# Recognition of a proline-rich loop surface by a minibinder

A site made largely of loops poses a mixed chemical problem. On the YbhB/YbcL family Raf kinase inhibitor-like protein, proline and phenylalanine rings lie among charged side chains and exposed peptide groups. A partner must cover the nonpolar surfaces while compensating any polar groups from which it displaces water.

Target sequence: MALTLISKAFAQDQAIPKKYARAGENLFPPLAWSGAPDSTKSFALVVEDPDAPSGTFRHCGIANIPAQWTDLPESAETAPDRAPRFYKNDFGNARYDGPQPPRGDRPHHYIFRLAALDVPRLSIPDAAGINAMWAEAKKHVLAEASVTGTYQTQ

Starting minibinder, 63 residues: QNKFEIAAEILDDDELEDFLMKELKKMKARKAARKAAGINDEDDEDFVEEEAQLKKVIRQNYG

This is the structural model for those sequences.
Amino acid sequence: MALTLISKAFAQDQAIPKKYARAGENLFPPLAWSGAPDSTKSFALVVEDPDAPSGTFRHCGIANIPAQWTDLPESAETAPDRAPRFYKNDFGNARYDGPQPPRGDRPHHYIFRLAALDVPRLSIPDAAGINAMWAEAKKHVLAEASVTGTYQTQ
Amino acid sequence: QNKFEIAAEILDDDELEDFLMKELKKMKARKAARKAAGINDEDDEDFVEEEAQLKKVIRQNYG
Repeated sequence: MALTLISKAFAQDQAIPKKYARAGENLFPPLAWSGAPDSTKSFALVVEDPDAPSGTFRHCGIANIPAQWTDLPESAETAPDRAPRFYKNDFGNARYDGPQPPRGDRPHHYIFRLAALDVPRLSIPDAAGINAMWAEAKKHVLAEASVTGTYQTQ
Repeated sequence: QNKFEIAAEILDDDELEDFLMKELKKMKARKAARKAAGINDEDDEDFVEEEAQLKKVIRQNYG
């Protein structure tokens, strides 16, 4: 059984609705997953755009997602359960910020990566960025999955 | 405050995008030419700082 990640808001390689982009409502898109190994103690998530003009851009980094969870709802950062930790993204906010590609670009790819981890919490400094968070998570990975959406600013 | 930050405050969205993408293209071309000539960018503190300033402003605006 393999770890699988989906969104009900967009299919693999299909457009992310404007609702989840910075120009729209800038909401965290709903994500759901299945097939995590039985030994999973937590999950980590990163959202990145490898097509960004400044190099790979990190839109979101989340750690300490409880092992029993199988989804993150729309607007996850405002949900009443605050167990997961959001790291500062490349716009400078400890939250999700949606796509904002240059208006003249072809659609960018936004990759949502989920890692099932063998530890319940990551131990990293509060000031750490998403790159440091993900590097620490990779030391504990049991399984990974991803789903990619696209977005183009009109 | 550097020239890229000033541009971000003064220019409208279309003007800013045009300016920053042109500056990025120029920076990439200069890096390629310097590499082909065997010049180590890391020894040129002004070049390194200008590149960092440009990338920071681009990152603040596009992703």

All structures and binding effects described here were predicted by computation, and none is an experimental observation.

The starting binder set its second helix against target P53, P102 and R103. Its third helix and short C-terminal loop reached target P53, F57, D90, Q100, P102 and Y110. Each round changed the best design so far, called the reference, and was judged against it. Residues belong to the binder unless assigned to the target.

## Round 1: L24→F/Y62→I

L24, in the second helix, rested on target P53, while Y62, in the terminal loop, lay against target P53 and P102. When the binder carried L24→F/Y62→I, its predicted affinity fell steeply. No reliable bound arrangement emerged. Crowding at position 24 or loss of the ring at 62 could have been responsible.

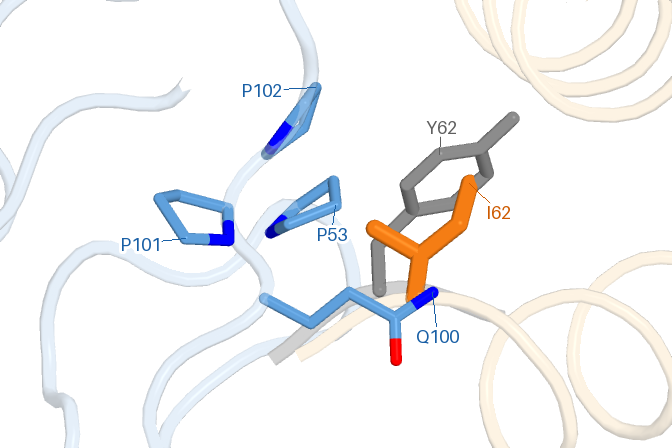
Y62→I beside target P53, Q100, P101 and P102, with the old side chain gray, the new one orange and target residues blue. Throughout, dashed lines are the polar contacts of just the one model drawn; the text counts only contacts that most of the models share.

## Round 2: Y62→K

The tyrosine spanning target P53 and P102 was now replaced alone. Owing to Y62→K, the modelled complex weakened greatly, and the binder could not be placed with confidence. Aromatic faces pair well with proline rings, and a flexible, charged lysine probably offered no equivalent surface.

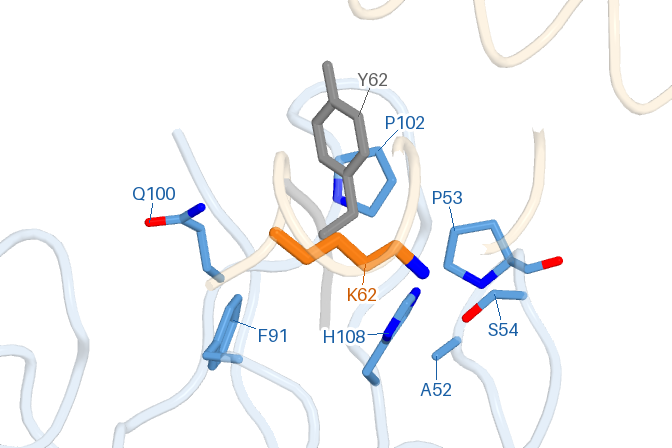
Y62→K, laid onto the earlier design's pose, with target A52, P53, S54, F91, Q100, P102 and H108.

## Round 3: Y62→Q/G63→H

Next to Y62 and its proline contacts, the terminal G63 hydrogen-bonded through its backbone to target Y110 and to the backbone of target Q100. Grafting Y62→Q/G63→H onto the reference severely loosened its predicted grip. The binding geometry was uncertain, and the effect of removing the tyrosine could not be separated from that of enlarging the terminus.

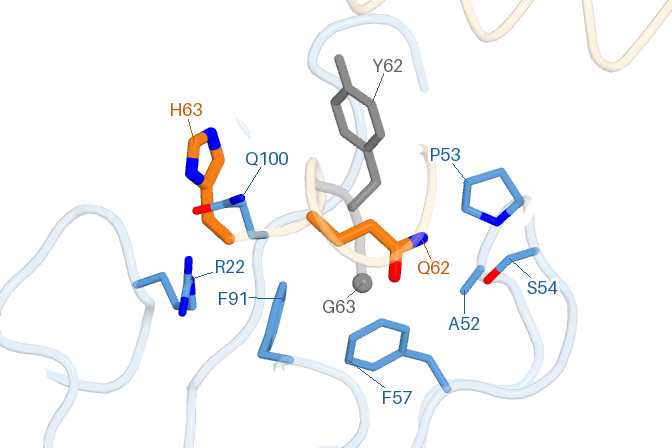
Y62→Q/G63→H, superimposed on the earlier design's pose, with target R22, A52, P53, S54, F57, F91 and Q100.

## Round 4: K55→L/N61→F

In the third helix, K55 had no lasting contact with the target, and N61 made a backbone hydrogen bond to target Q100. For the K55→L/N61→F variant, predicted binding improved, and it became the reference.

L55 settled against target S54, F61 kept the backbone bond, and E17 gained a salt bridge to target R103. Leucine may have supplied useful packing, while phenylalanine may have suited the helix better than asparagine. Neither change was tested alone.

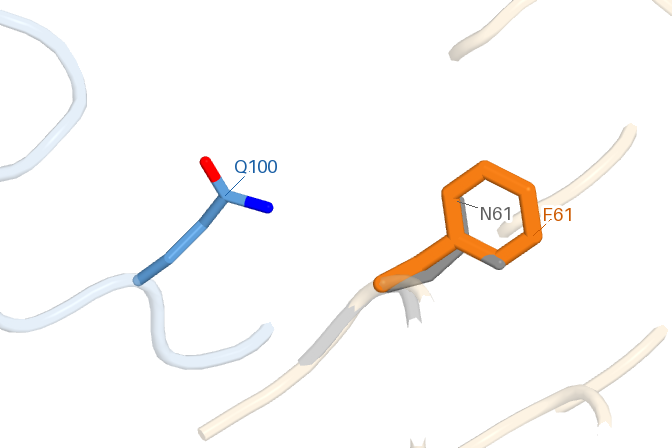
N61→F beside target Q100.

## Round 5: D14→Y/R59→D

D14, in the second helix, formed a salt bridge with target R103, and R59, in the third, leaned on target F57. The computed annotation for D14→Y/R59→D was affinity-reducing. Y14 exchanged the ion pair for packing against target R103, while D59 still touched target F57 and hydrogen-bonded to target S54. One possible cost was the placement of an acid near target D90.

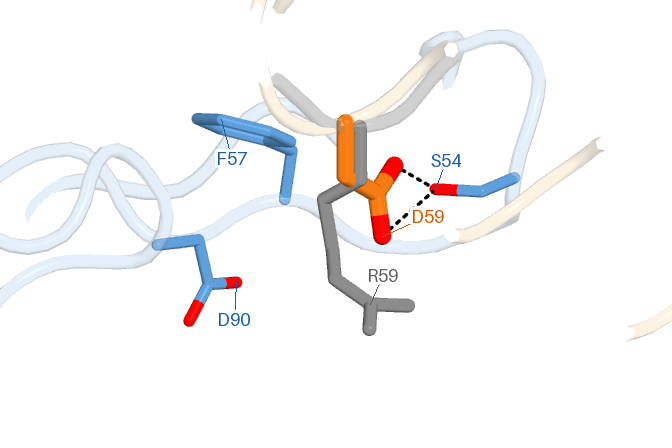
R59→D with target S54, F57 and D90.

## Round 6: E49→K/I58→L

Both positions lay in the third helix, where E49 had no consistent target partner and I58 touched target P53. With the binder carrying E49→K/I58→L, its predicted affinity rose, and both changes were kept.

The contacts did not explain the gain, since K49 found no partner and L58 met the same proline. A less negative net charge or the greater helix preference of leucine might have contributed.

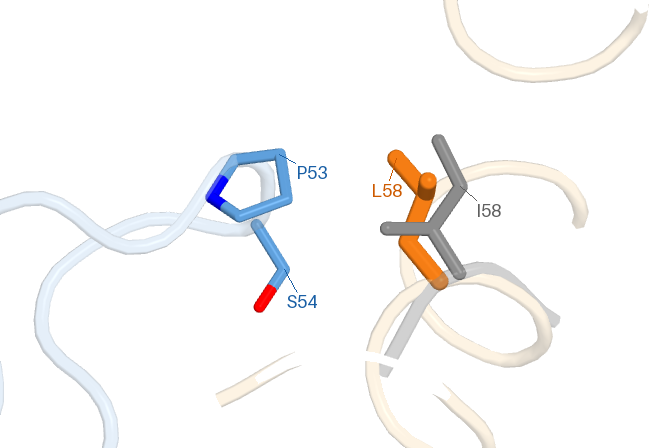
I58→L with target P53 and S54.

## Round 7: E17→L/R59→S

E17, in the second helix, lay along target P102 and R103 and hydrogen-bonded to the backbone of target R103 and G104. R59 rested on target F57. Owing to E17→L/R59→S, the complex was predicted to weaken sharply. No dependable structure resulted, but leucine cannot make side-chain hydrogen bonds and serine lacks the reach of arginine, so both helices may have lost support.

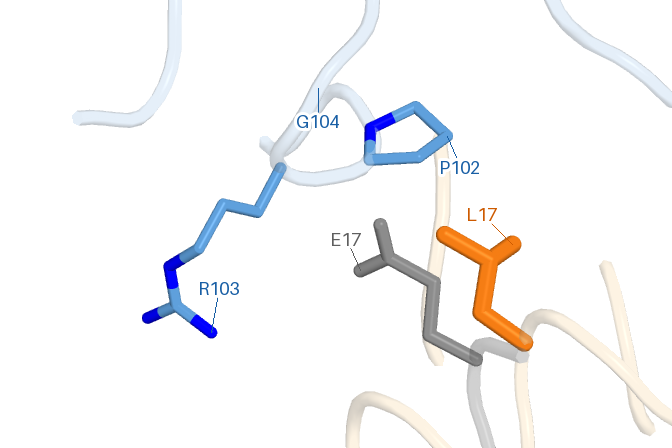
E17→L with target P102, R103 and G104.

## Round 8: E17→Q

The same glutamate, set against the target loop from P102 to G104, was exchanged for its amide. Introducing E17→Q into the reference improved its modelled grip, and the change was carried forward.

Q17 retained the packing and the bond to the backbone of target R103, though not that to target G104. L58 also eased away from target P53. These losses offered no explanation for the gain, but a neutral amide may have been cheaper to withdraw from water than a carboxylate.

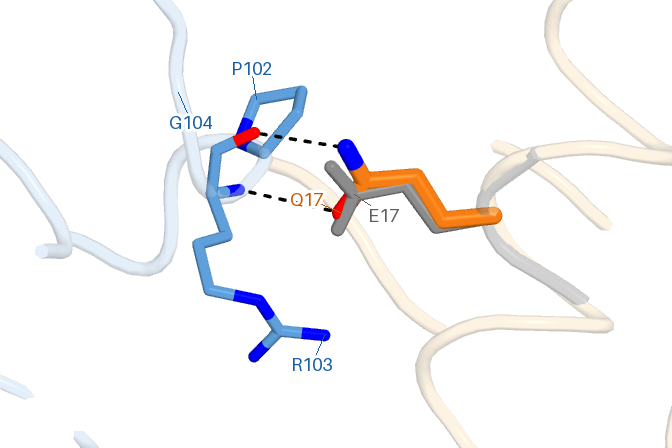
E17→Q with target P102, R103 and G104.

## Round 9: G63→E

G63 held target Q100 and Y110 using backbone atoms alone. For the G63→E variant, computed binding deteriorated greatly, leaving no trustworthy placement of the binder. The terminal site probably could not accept the added bulk, and extra negative charge may have compounded the difficulty.

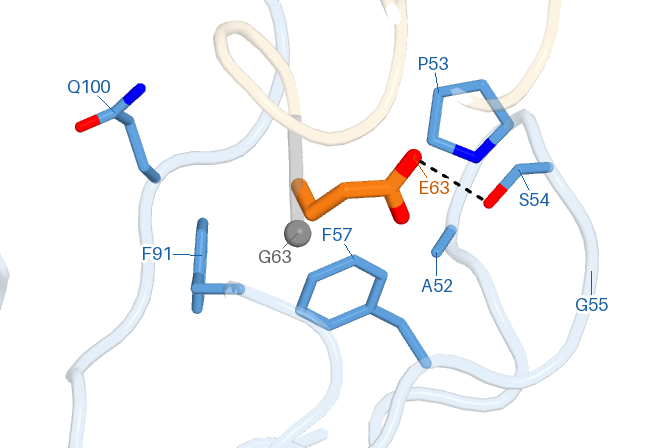
G63→E with target A52, P53, S54, G55, F57, F91 and Q100.

## Round 10: Q17→E/Y62→F

Q17 contacted target P102 and R103, including the arginine's backbone, and Y62 spanned target P53 and P102. The prediction marked Q17→E/Y62→F as strongly affinity-reducing.

Those contacts nevertheless survived, and salt bridges appeared from E17 to target R103 and from R59 to target D90. Reversing round 8 probably accounted for part of the loss. Removal of the tyrosine hydroxyl may have added to it, although the contacts revealed no role for that group.

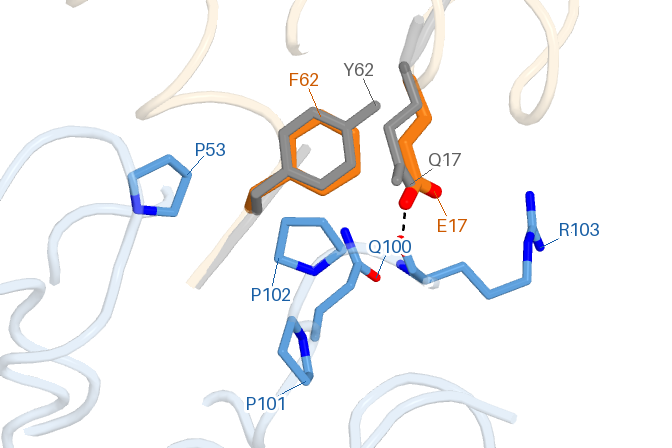
Q17→E/Y62→F with target P53, Q100, P101, P102 and R103.

## Round 11: G63→L

The glycine bonded to target Q100 and Y110 was given a branched nonpolar side chain. Once the binder carried G63→L, its expected affinity dropped sharply.

The binder shifted, with L63 touching target P102 and hydrogen-bonding through its backbone to target S54. Y62 moved from target P53 to target F57, and R59 engaged target T56 and D90. Meanwhile F61 lost its bond to target Q100, and Q17 its packing against target R103. Leucine apparently could not fit the original arrangement.

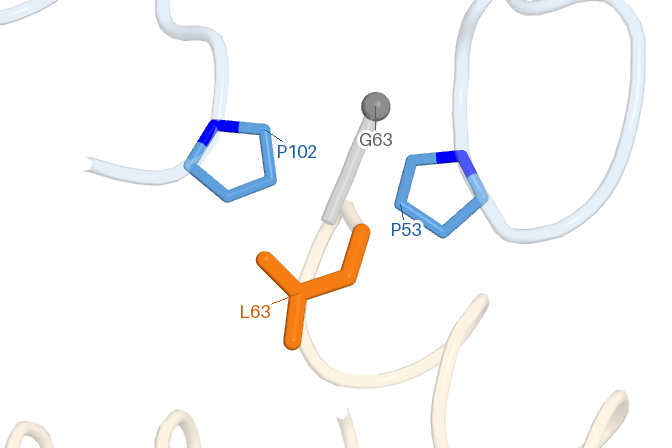
G63→L near target P53 and P102, with the old binder laid onto the new pose.

## Round 12: D14→S

D14, the ionic partner of target R103, gave way to a small neutral residue. Following D14→S, the complex was predicted to remain about as strong as before, and the reference kept its aspartate. S14 made no persistent target contact. The salt bridge therefore seemed to contribute little, as is common when water competes for both charges.

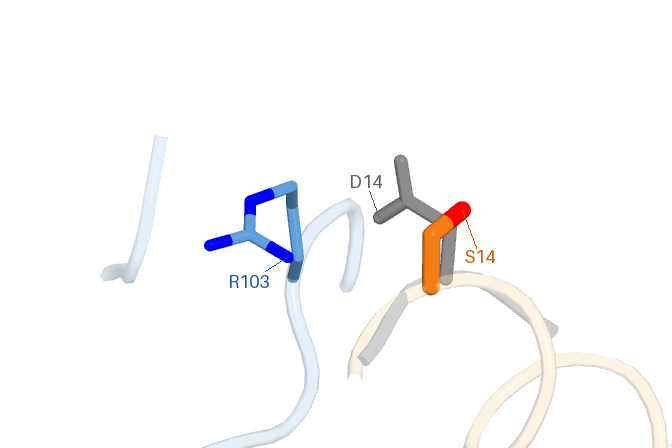
D14→S beside target R103.

## Round 13: Q17→M/G63→Y

Q17 hydrogen-bonded to the backbone of target R103, and G63 to target Q100 and Y110. Grafting Q17→M/G63→Y onto the reference greatly loosened its computed hold, and no well-defined complex emerged. Methionine lacked the polar amide, but the earlier single changes at position 63 suggested that the bulky tyrosine could have been damaging by itself.

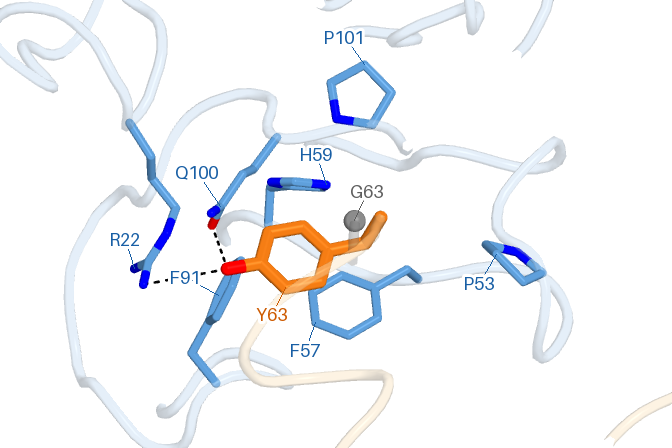
G63→Y with target R22, P53, F57, H59, F91, Q100 and P101.

## Round 14: F61→H/Y62→F

F61 bonded to target Q100 through its backbone, while Y62 covered target P53 and P102. For the F61→H/Y62→F variant, binding was predicted to deteriorate. Both new residues preserved those contacts, leaving the cause unclear. This second loss involving F62 hinted that the hydroxyl mattered, although a more polar residue at 61 could equally have been responsible.

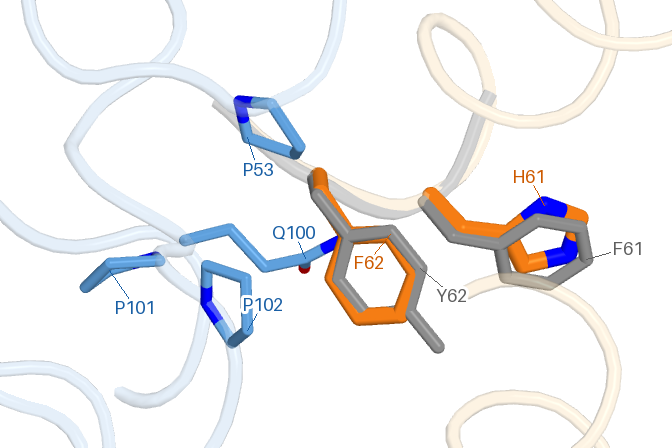
F61→H/Y62→F with target P53, Q100, P101 and P102.

## Round 15: Q17→W/L58→T

Q17 fitted against target P102 and R103, whereas L58 only grazed target P53 and S54. The predicted annotation for Q17→W/L58→T was severely affinity-reducing. The binder's position could not be established. Tryptophan may have been too large for the target loop, and the β-branched threonine may have unsettled the third helix.

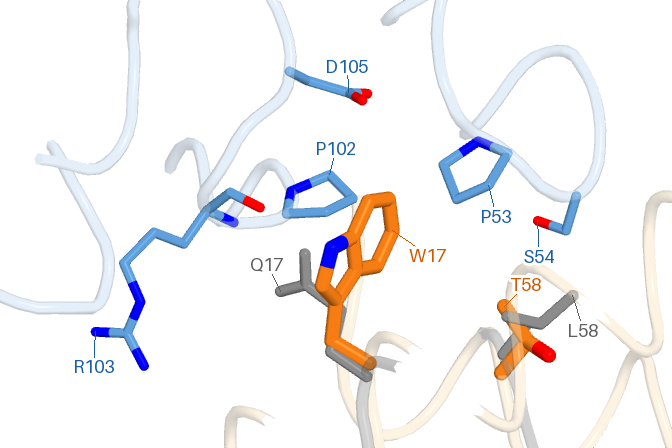
Q17→W/L58→T with target P53, S54, P102, R103 and D105.

## Round 16: R59→L

R59 lay against the ring of target F57. When the binder carried R59→L, its modelled affinity fell. L59 maintained that contact and also touched target S54, so nonpolar packing alone seemed insufficient. A long cationic side chain may better suit an aromatic ring with target D90 nearby, an interpretation consistent with the aspartate and serine variants as well.

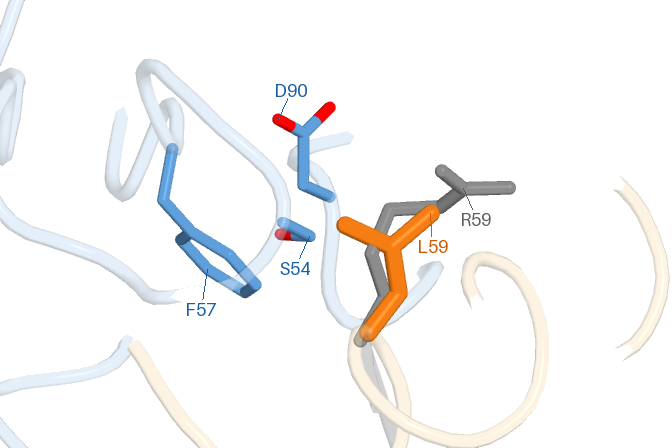
R59→L with target S54, F57 and D90.

## Round 17: L58→F/F61→G

L58 brushed target P53 and S54, and F61 made its backbone bond to target Q100. Owing to L58→F/F61→G, the predicted complex became much weaker.

F58 pressed against target P53 and S54, G61 kept the backbone bond, and K28 and R59 gained hydrogen bonds to target P53 and S54, respectively. However, M21 parted from target P102 and Y62 from target P53. The new ring may have displaced more valuable contacts, or glycine may have frayed the helix end.

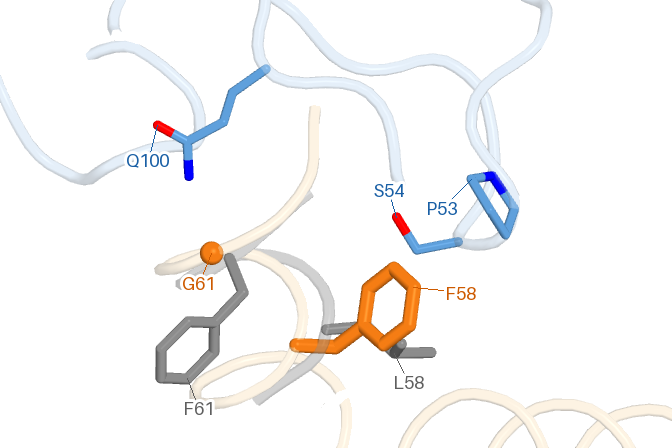
L58→F/F61→G with target P53, S54 and Q100.

## Round 18: D14→W/G63→V

D14 paired with target R103, and G63 tied the terminus to target Q100 and Y110. Adding D14→W/G63→V to the reference loosened its predicted grip drastically.

W14 lay against target R103. V63 kept the backbone bonds and reached target F57, H59 and F91, and R59 touched target S54, but Y62 lost target P53. Valine may have fitted only at its neighbor's expense, though a cost from tryptophan could not be excluded.

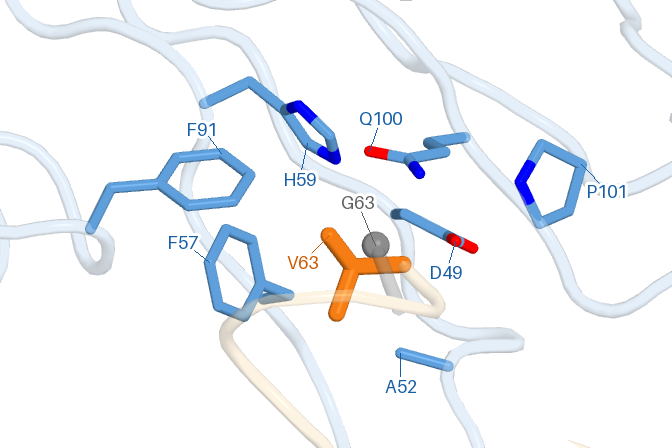
G63→V with target D49, A52, F57, H59, F91, Q100 and P101.

## Round 19: L24→E/G63→A

L24 covered part of target P53, while G63 hydrogen-bonded to target Q100 and Y110. The computed verdict on L24→E/G63→A was strongly affinity-reducing.

E24 scarcely reached the proline, whereas A63 retained the backbone bonds and met target F57 and F91. The loss of nonpolar cover on target P53 was one plausible cause. Another was that even a methyl group strained the terminal fit.

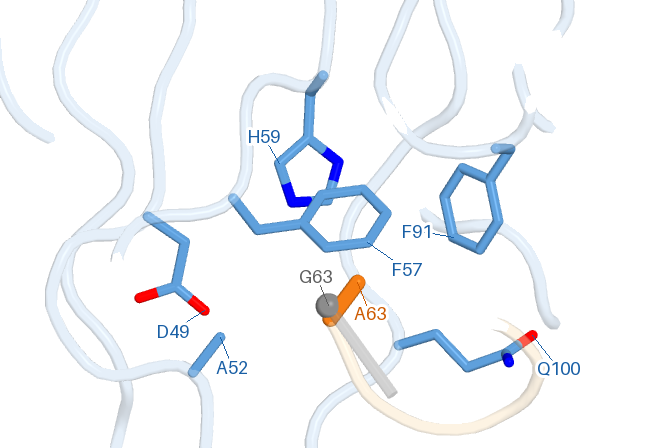
G63→A with target D49, A52, F57, H59, F91 and Q100.

## The resulting design: E17→Q/E49→K/K55→L/I58→L/N61→F

The best design was the reference established in round 8, which included the changes from rounds 4 and 6. It was predicted to bind far better than the starting binder, with a confidently modelled interface.

Final sequence: QNKFEIAAEILDDDELQDFLMKELKKMKARKAARKAAGINDEDDEDFVKEEAQLLKVLRQFYG

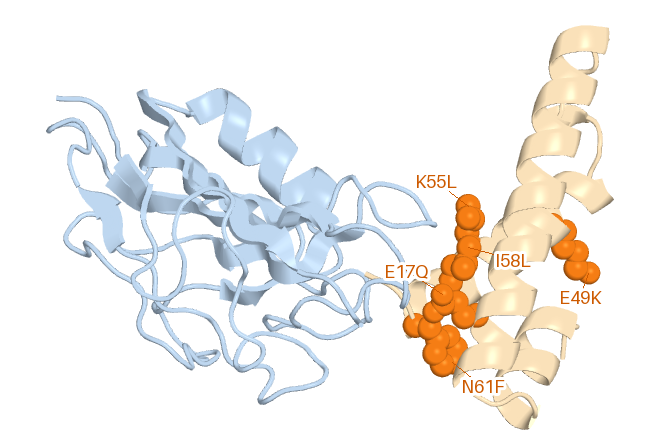
The whole final complex, with the target pale blue, the binder pale orange and side chains that differ from the start as orange spheres.

## What the target asked of a binder

The predictions favored nonpolar cover for target P53 and P102, supplied by M21, L24 and Y62, together with backbone hydrogen bonds from F61 to target Q100 and from G63 to target Q100 and Y110. Tyrosine was preferred at position 62 and glycine at 63. Every variant altering either fared worse, although only lysine at 62 and glutamate and leucine at 63 were tested alone.

Around this core, the predictions favored a neutral, hydrogen-bonding glutamine at 17 and an arginine at 59 beside target F57. L55 with F61, and K49 with L58, were supported only as pairs. Position 14 could give up its salt bridge for serine at little predicted cost.

The models argued against enlarging the terminal residue, stripping cover from the target prolines and, on the evidence of paired changes, placing a hydrophobic side chain at 17. Added salt bridges or packing often accompanied weaker predicted binding, so new contacts alone were a poor guide to a better fit.